The target was the crossover junction endodeoxyribonuclease RuvC from the PVC group of bacteria.

Target sequence: MPRRRGPWCNSSRRSKIWTTSRVCIATRISLTSWLPSFRSSKVGERADVVILGVDASLRCTGLAVVQLRGSSLSAVHHEVVRNSSRLSHGECLLRLYRRLREVIGEHHPSAVVLESAFYRRNVRTAITLGEARGVVLAAAAESGVGVFEYSPREIKLAMVGSGAAHKSQVSYMVQGVLSLPSPPPEDAADAFAAAICHAHRLSAP

Starting nanobody: QVQLQESGGGLVQAGGSLRLSCAASGSLSSGYTMTWYRQAPGKQREWVATMGGDGELLYASSVEGRFTLSRDNAKNTVYLQMNSLKPEDTAVYYCNLFQGGKFYWGQGTQVTVSS

Structure prediction before any mutation:
């Protein structure tokens, strides 16, 4: 039986989606449209911004929470949500969803930040990445928290350091920038880097 | 502690050029990011261009091809060469430095482009 295939997905028909130029527009949540009901910042000094960075994947999602107070950025929390290869995709996604709700409920971030999805050679990997990212989007939407996306290049520039010689050592760079007692696990380090990138865009005199 | 000093702003006719400087006085770490922003009266602050400590450059689409970043490491100074200036480029230009978990801002320098 021929199955109706969806529309051609590698065309821009879906406009999706998370091209850097249209980040978050589909959810009506963007960097510039953050809702005032969250507290218009008062005269500067009470504007503690909490940012949740997420390095989404099916098996090893990194979560990182940072706080921007004035011009100073500090780490609040980080972890990796690990899912055994024995778990189904649905079970993995449910565990991720539940943990995201808990972290959002515990830390009350004003933003959830992802690295932009861009071309991957492996379709199966792209699909599983999309599944995990979809759970992040849903959890953020349930809690009324805006989602922001940045390209790998934007994140790299926000992470002050060498592009070539130190790419594999994002953990070390995050440790130094945030004065952590030890380097975070790689997935959490990537989540921190995304959150730091967002903090960079929010800083202002 | 780092202090930033912008200079090079002024009044210029459309089509003209200016070069802005952002000089850092104080210790720069081995890795930093230096960014130019601008803010026109009554408008939100706009990102213009960014230089990473490794020299990687990124420009906003509104200025790409007209503005060029460069740096002089001996002077701890980043430059923004602004060519083919338009009245829409009129703004206060701010330099930002990110290093050591902290963002530093200069006082800003005024650029006015008359038609």
């Amino acid at each position: 039986m021929p199955r109706r295939r969806g529309p051609w997905c590698n065309s821009s028909r879906r406009s999706k989606i998370w091209t850097t130029s249209r980040v978050c527009i589909a959810t009506r949540i963007s960097l510039t449209s953050w809702l005032p009901s969250f507290r218009s910042s008062k005269v500067g000094e009470r504007a503690d911004v909490v940012i949740l960075g997420v390095d989404a994947s099916l098996r090893c999602t990194g979560l990182a929470v940072v706080q921007l107070r004035g011009s100073s950025l500090s780490a609040v929390h980080h972890e990796v949500v690990r899912n055994s290869s024995r778990l189904s995709h649905g079970e993995c996604l449910l565990r991720l969803y539940r943990r995201l709700r808990e972290v959002i409920g515990e830390h009350h971030p004003s933003a959830v930040v992802l690295e932009s999805a861009f071309y991957r050679r492996n379709v199966r990997t792209a699909i599983t990445l999309g599944e995990a990212r979809g759970v992040v989007l849903a959890a953020a939407a349930e809690s009324g928290v805006g989602v922001f996306e940045y390209s790998p290049r934007e994140i790299k520039l926000a992470m002050v350091g060498s592009g070539a010689a130190h790419k594999s050592q994002v953990s070390y760079m995050v440790q130094g920038v945030l004065s952590l007692p030890s380097p975070p696990p790689e997935d959490a380090a990537d989540a921190f880097a995304a959150a730091i990138c967002h903090a960079h865009r929010l800083s202002a005199p | 502690q780092v202090q930033l000093q912008e200079s090079g702003g002024g009044l210029v006719q459309a089509g003209g050029s200016l070069r802005l400087s952002c000089a850092a006085s104080g210790s720069l770490s081995s890795g930093y990011t230096m960014t130019w922003y601008r803010q026109a009266p009554g408008k939100q602050r706009e990102w213009v261009a960014t230089m990473g400590g490794d020299g990687e450059l990124l420009y906003a689409s509104s200025v790409e091809g007209r503005f060029t970043l460069s740096r002089d490491n001996a002077k701890n100074t980043v430059y923004l060469q602004m060519n083919s200036l338009k009245p829409e480029d009129t703004a206060v230009y701010y330099c930002n430095l990110f290093q050591g978990g902290k963002f530093y801002w200069g006082q800003g320098t005024q650029v006015t482009v008359s038609s």

All structures and binding effects here were computed rather than measured, so they may be mistaken.

## Mutant 1: N96L/G101W

In the binder's CDR3, N96 grazed target H200 and S203, while G101 made backbone hydrogen bonds with target L73 and V177. My read on N96L/G101W was a large predicted loss in affinity, so the starting design remained the current lead. No reliable pose emerged. Tryptophan may not fit where the backbones meet, though N96L could share the blame.

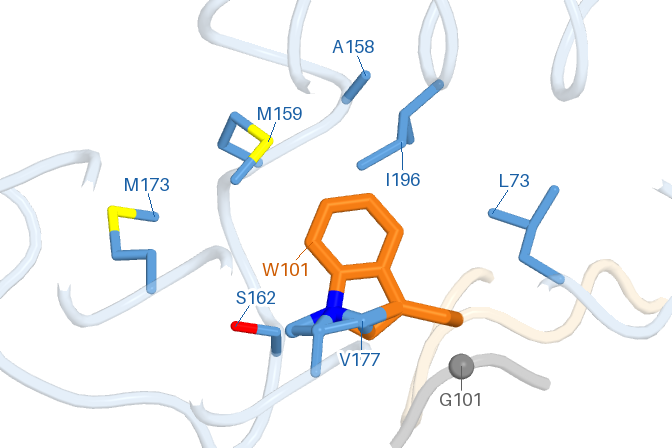
G101W, with the old residue in gray, the new in orange, and target residues including L73 and V177 in blue. These views use one predicted model apiece and draw its polar contacts as dashes; some don't hold up in repeat predictions, and the text doesn't count them.

## Mutant 2: T33I/F98L

The binder was changed at T33, which hydrogen-bonded to the target's L157 backbone, and F98, which rested against target V177 and I196. What followed was weaker predicted binding. The pose was uncertain, but losing a hydroxyl or shrinking an aromatic contact could each have hurt.

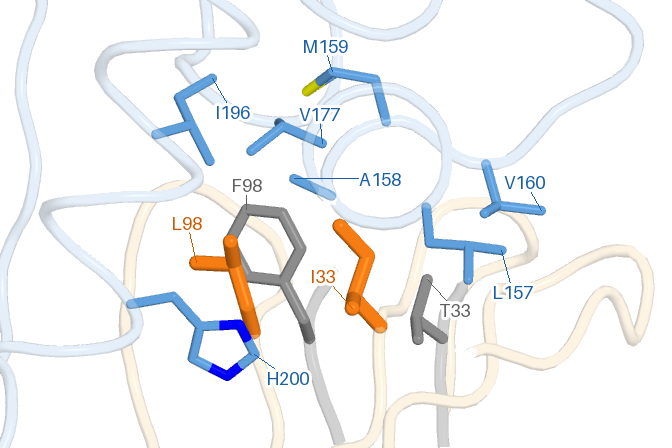
T33I/F98L with target L157, V177 and I196.

## Mutant 3: G31S/T50V/E56P

Binder G31 skimmed target V160 and G161. Binder T50 and E56 lay against target L157, and E56 formed a salt bridge with target K156. As a result of these swaps, modelled affinity decreased. V50 kept its contact and S31 brushed target S162, but P56 found no steady partner. Neighboring binder L57 lost its backbone hydrogen bond to target R153, perhaps because proline constrained CDR2.

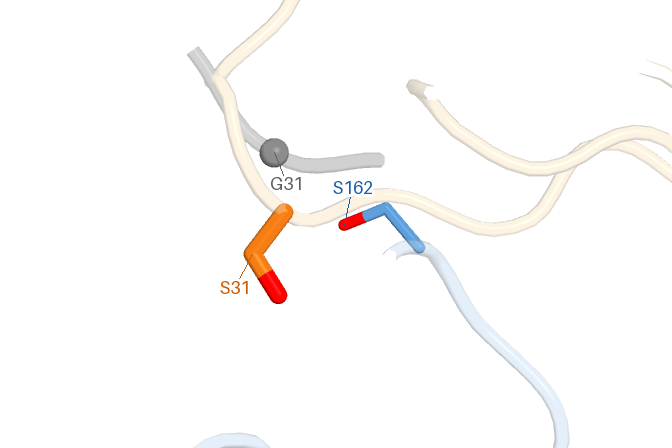
G31S near target S162, with the old binder laid onto the new pose.

## Mutant 4: G31I/G100R

Both glycines made only glancing contact, G31 with target V160 and G161, and G100 with target V177. With G31I/G100R, predicted binding improved, and this became the current lead. The pose shifted: I31 settled against target M173 and G176, and R100 made a backbone-to-backbone hydrogen bond with V177. Added hydrophobic surface and backbone pairing may both have steadied the binder on this helix.

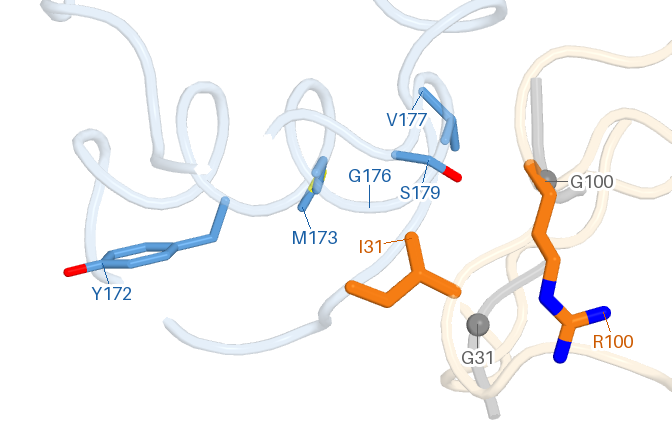
G31I/G100R with target M173, G176 and V177, the old binder overlaid on the new pose.

## Mutant 5: E56S/L58G

Binder E56 still paired with target K156 and touched V160, while binder L58 covered target K156, L157 and V160. Between the current lead and this mutant, the better predicted binder was the mutant, which took over. S56 met target S162, and G58 hardly reached L157. The contacts did not explain the gain, though smaller residues may have eased crowding.

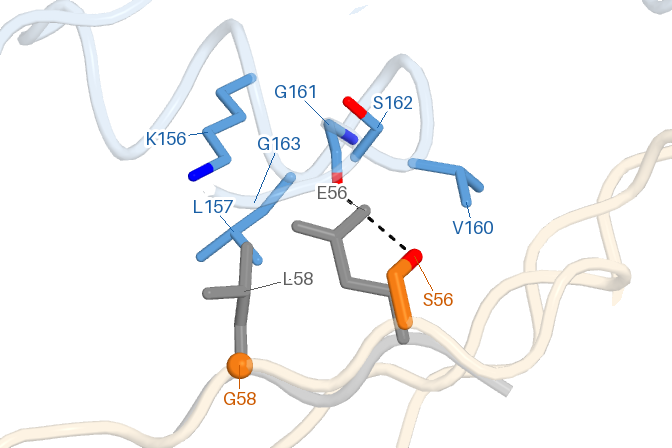
E56S/L58G with target K156, L157, V160 and S162.

## Mutant 6: G53S/K102R

Binder G53 had no steady partner, and K102 leaned on target S71. The predicted interface for G53S/K102R was worse than the current lead's. R102 added hydrogen bonds to target S71 and S72, and S53 stayed unengaged. However, binder R45 and Y59 lost hydrogen bonds to target H200 and R153, which may have outweighed the additions.

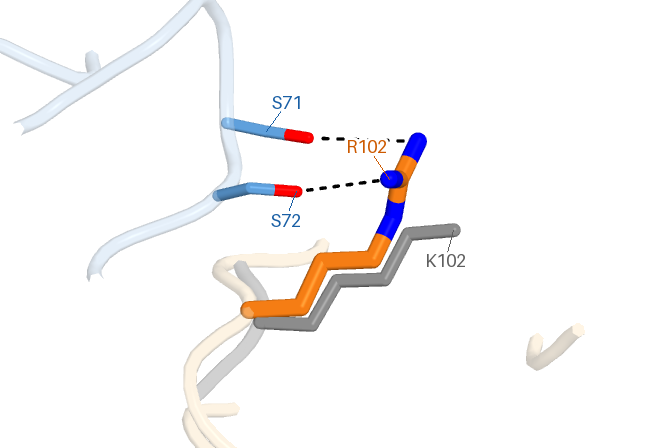
K102R with target S71 and S72.

## Mutant 7: G53N/R100G

This mutant changed the unengaged G53 along with R100, whose backbone bonded to target V177. I read the prediction as a steep drop in affinity. N53 only skimmed target V160, G100 lost the backbone bond, and binder I31 slipped off target G176. Glycine may have left CDR3 too flexible, although G53N was not tested alone.

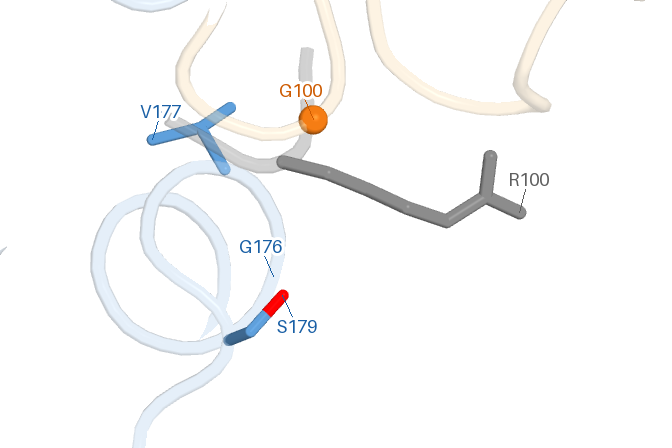
R100G with target G176, V177 and S179.

## Mutant 8: G53E/F98Y

The binder was altered again at the unpartnered G53, and at F98, which nestled among target L73, V177 and I196. Severe impairment of predicted binding followed, with no dependable pose. Tyrosine's hydroxyl may suit this greasy pocket poorly, or the loop at position 53 may need glycine.

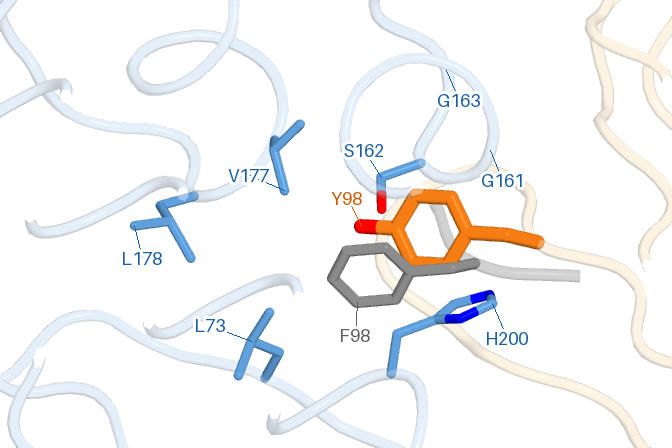
F98Y with target L73, V177, L178 and H200.

## Mutant 9: Y32L/F103Y

Binder Y32 had no lasting contact, whereas F103 sat among target L68, S71, L73, A199, H200 and S203. As a result of Y32L/F103Y, computed affinity fell sharply. L32 remained unengaged. Y103 hydrogen-bonded to H200 but lost L73 and A199, and binder Y37 and R45 lost their own bonds to H200. The new hydroxyl may have disrupted a better arrangement.

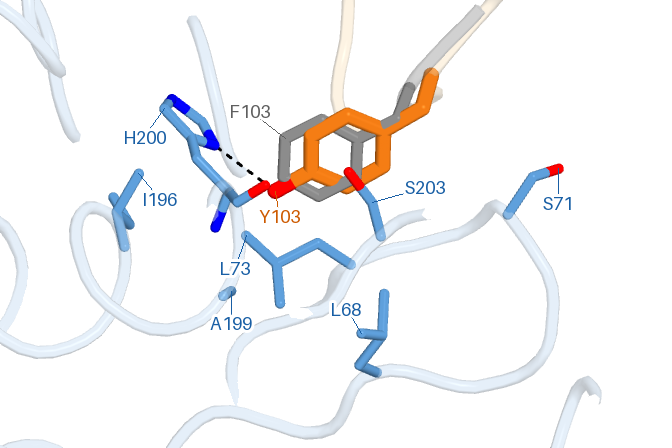
F103Y with target L68, L73, A199 and H200.

## Mutant 10: Q99F/F103V

Binder Q99 grazed target V177, and F103 filled its pocket while pairing backbones with target S71. With Q99F/F103V, predicted binding suffered badly, and no trustworthy pose emerged. Valine was probably too short to replace the ring, though extra bulk at 99 could also have hurt.

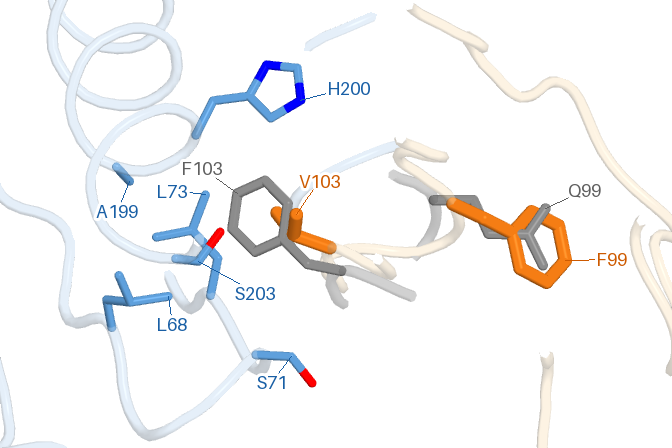
Q99F/F103V with target L68, S71, L73 and H200.

## Mutant 11: T50M/G58M/K102S

Binder T50 and G58 brushed target L157, and K102 rested on target S71. Of the two designs, the current lead was by far the better predicted binder. Both methionines reached L157, and M50 also met target A158, but S102 kept only faint contacts and binder R45 lost a hydrogen bond to target R201. The added bulk apparently could not compensate.

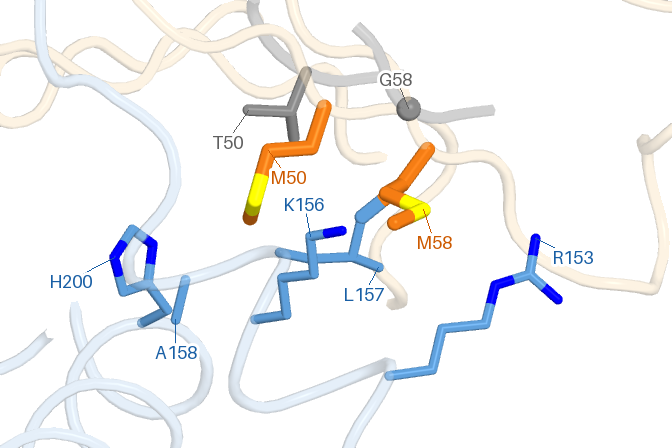
T50M/G58M with target L157 and A158.

## Mutant 12: T33L/L57T

Binder T33 lay against target M159 and V160, while L57 had no steady contact. The modelled interface for T33L/L57T was better, making it the current lead. L33 reached target M159, M173 and V177, T57 skimmed V160, and binder F98 gained target L178. Leucine plausibly suited this hydrophobic patch, though the swaps were not separated.

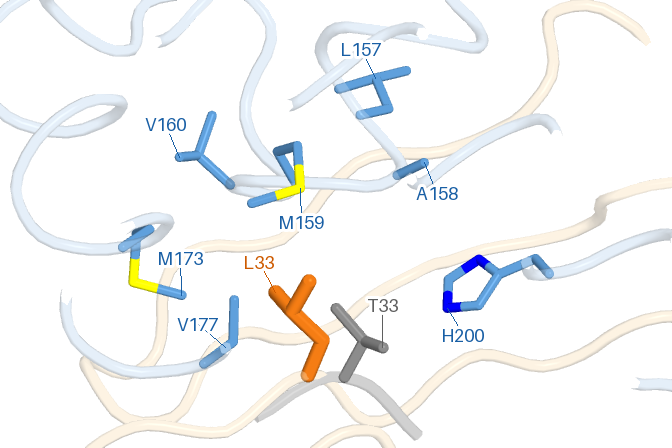
T33L with target M159, M173 and V177.

## Mutant 13: Y32F/S56K/K102R

Binder Y32 grazed target M173 and V177, S56 hydrogen-bonded to the target's V160 backbone, and K102 touched target S71. My read was no real difference in predicted affinity, so the current lead stayed. F32 and K56 made only light contact. R102 gained a hydrogen bond to S71, perhaps offsetting the one lost at 56.

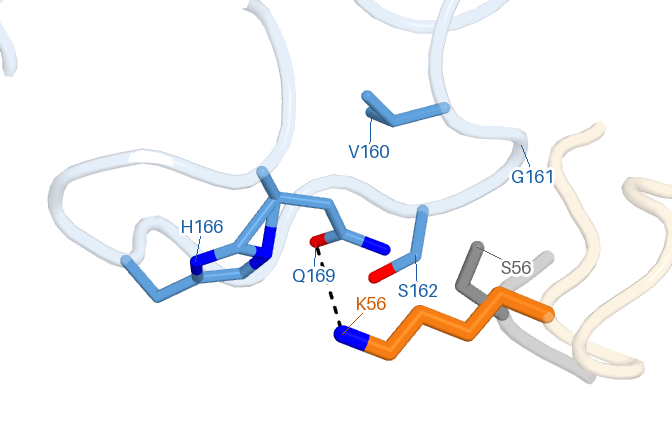
S56K with target V160, G161 and Q169.

## Mutant 14: Y32F/G52L/S56K

The binder was changed again at the lightly engaged Y32 and the hydrogen-bonding S56, and also at G52, which had no steady partner. What followed was enhanced predicted binding and a new current lead. L52 tucked against target M159, V160 and M173, and binder T57 gained backbone hydrogen bonding to target S162. F32 and K56 again made little contact and had appeared in the neutral mutant 13, so leucine's packing was the likeliest cause.

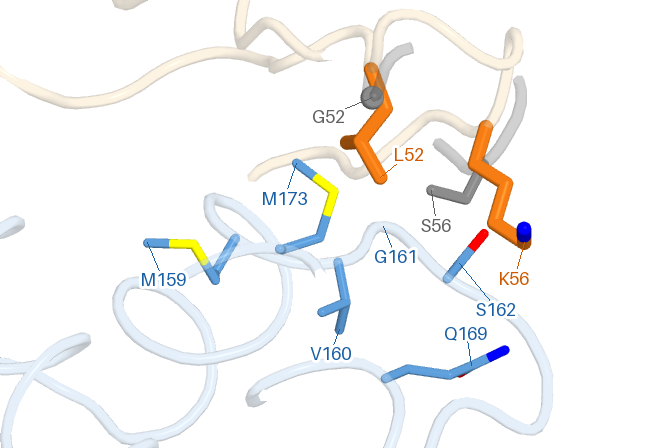
G52L/S56K with target M159, V160, S162 and M173.

## Mutant 15: L52G/K56A/R100G

Binder L52 covered target M159, V160 and M173, K56 hovered near V160, and R100 bonded to target V177. With these swaps, expected affinity decreased greatly. All three replacements made only faint contact. Losing both the leucine's packing and the backbone bond at 100 probably accounted for much of the drop.

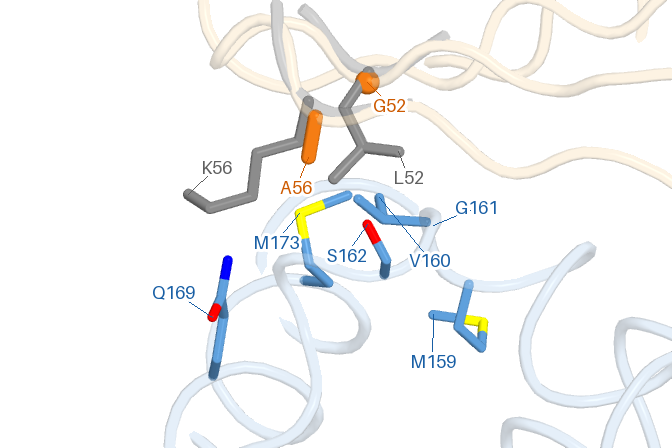
L52G/K56A with target M159, V160 and M173.

## Mutant 16: K56W/F98Y/Q99H

Binder K56 lightly touched target V160, S162 and Q169, Q99 brushed target V177, and F98 sat among target L73, V177, L178 and I196. Here modelled binding suffered heavily. No reliable pose was available to explain it, but a second setback involving F98Y suggested the pocket disfavored a hydroxyl.

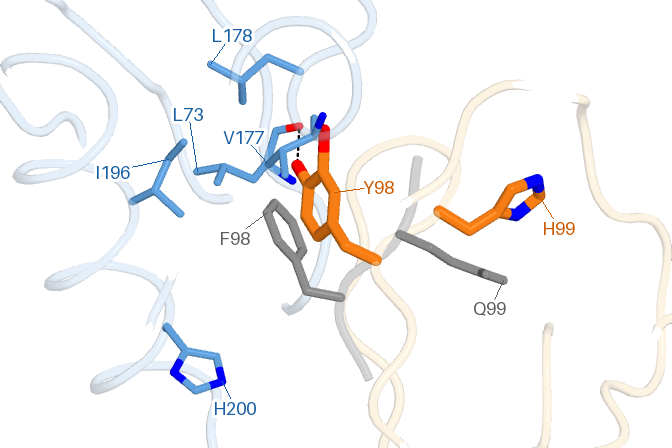
F98Y/Q99H with target L73, V177, L178 and I196.

## Mutant 17: T57N/F98E

Binder T57 bonded through its backbone to target S162, and F98 occupied the same nonpolar pocket. Between this mutant and the current lead, the predictions strongly preferred the lead. The pose was unresolved. Burying glutamate's charge would likely be costly, although T57N may have contributed.

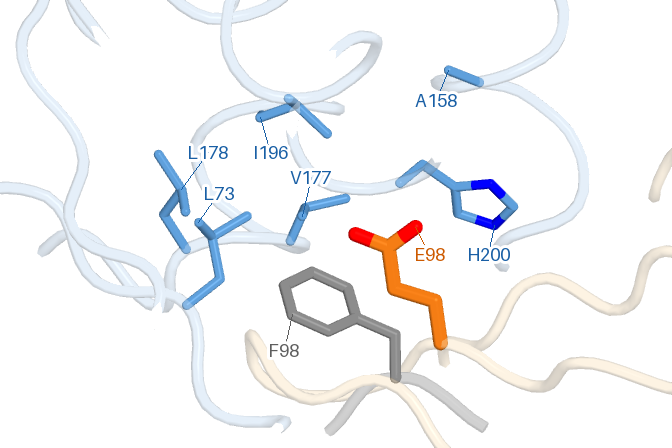
F98E with target L73, V177, L178 and I196.

## Mutant 18: I31D/T57I

Binder I31 rested on target M173 and G176, while T57 held target S162. The computed interface for I31D/T57I was worse than the current lead's. D31 kept G176 but lost M173, and I57 still hydrogen-bonded to S162 but no longer paired with its backbone. Either loss could have mattered, and aspartate is a poor match for methionine's oily side chain.

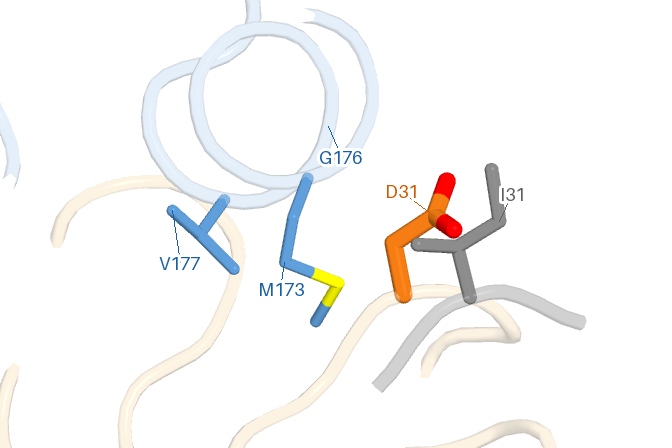
I31D with target M173, G176 and V177.

## The final design

Mutant 14 was the best overall, predicted to bind far better than the start. It carried G31I/Y32F/T33L/G52L/E56K/L57T/L58G/G100R.

Final sequence: QVQLQESGGGLVQAGGSLRLSCAASGSLSSIFLMTWYRQAPGKQREWVATMLGDGKTGYASSVEGRFTLSRDNAKNTVYLQMNSLKPEDTAVYYCNLFQRGKFYWGQGTQVTVSS

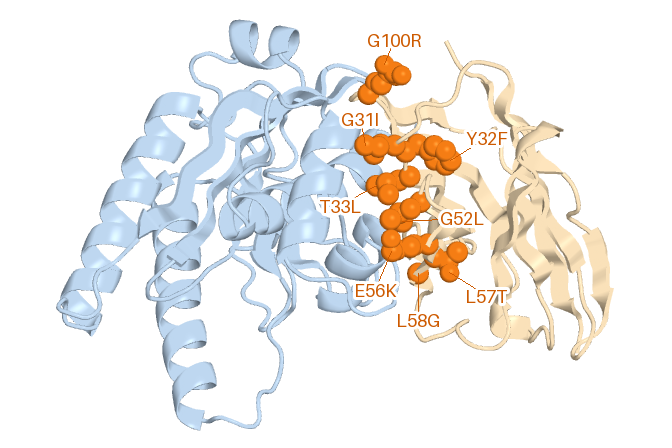
The final complex, with the target pale blue, the binder pale orange, and side chains that differ from the start as orange spheres.

## What this target wants

The predictions favored phenylalanine at binder positions 98 and 103, the first against target L73, V177, L178 and I196, the second among target L68, L73, A199 and H200. Between them, binder R100 and G101 supplied backbone hydrogen bonds. Aliphatic side chains at binder 31, 33 and 52 suited the patch around target M159 and M173. The binder's T57 backbone held target S162, and framework Y37, W47 and W105 extended the interface.

Because swaps always came in groups, the warnings are tentative. The predictions disfavored designs with smaller or more polar residues at 98 or 103, glycine at 100, tryptophan at 101, aspartate at 31, or any tested replacement of G53. They favored keeping hydrophobic packing and backbone pairing intact over adding side-chain hydrogen bonds.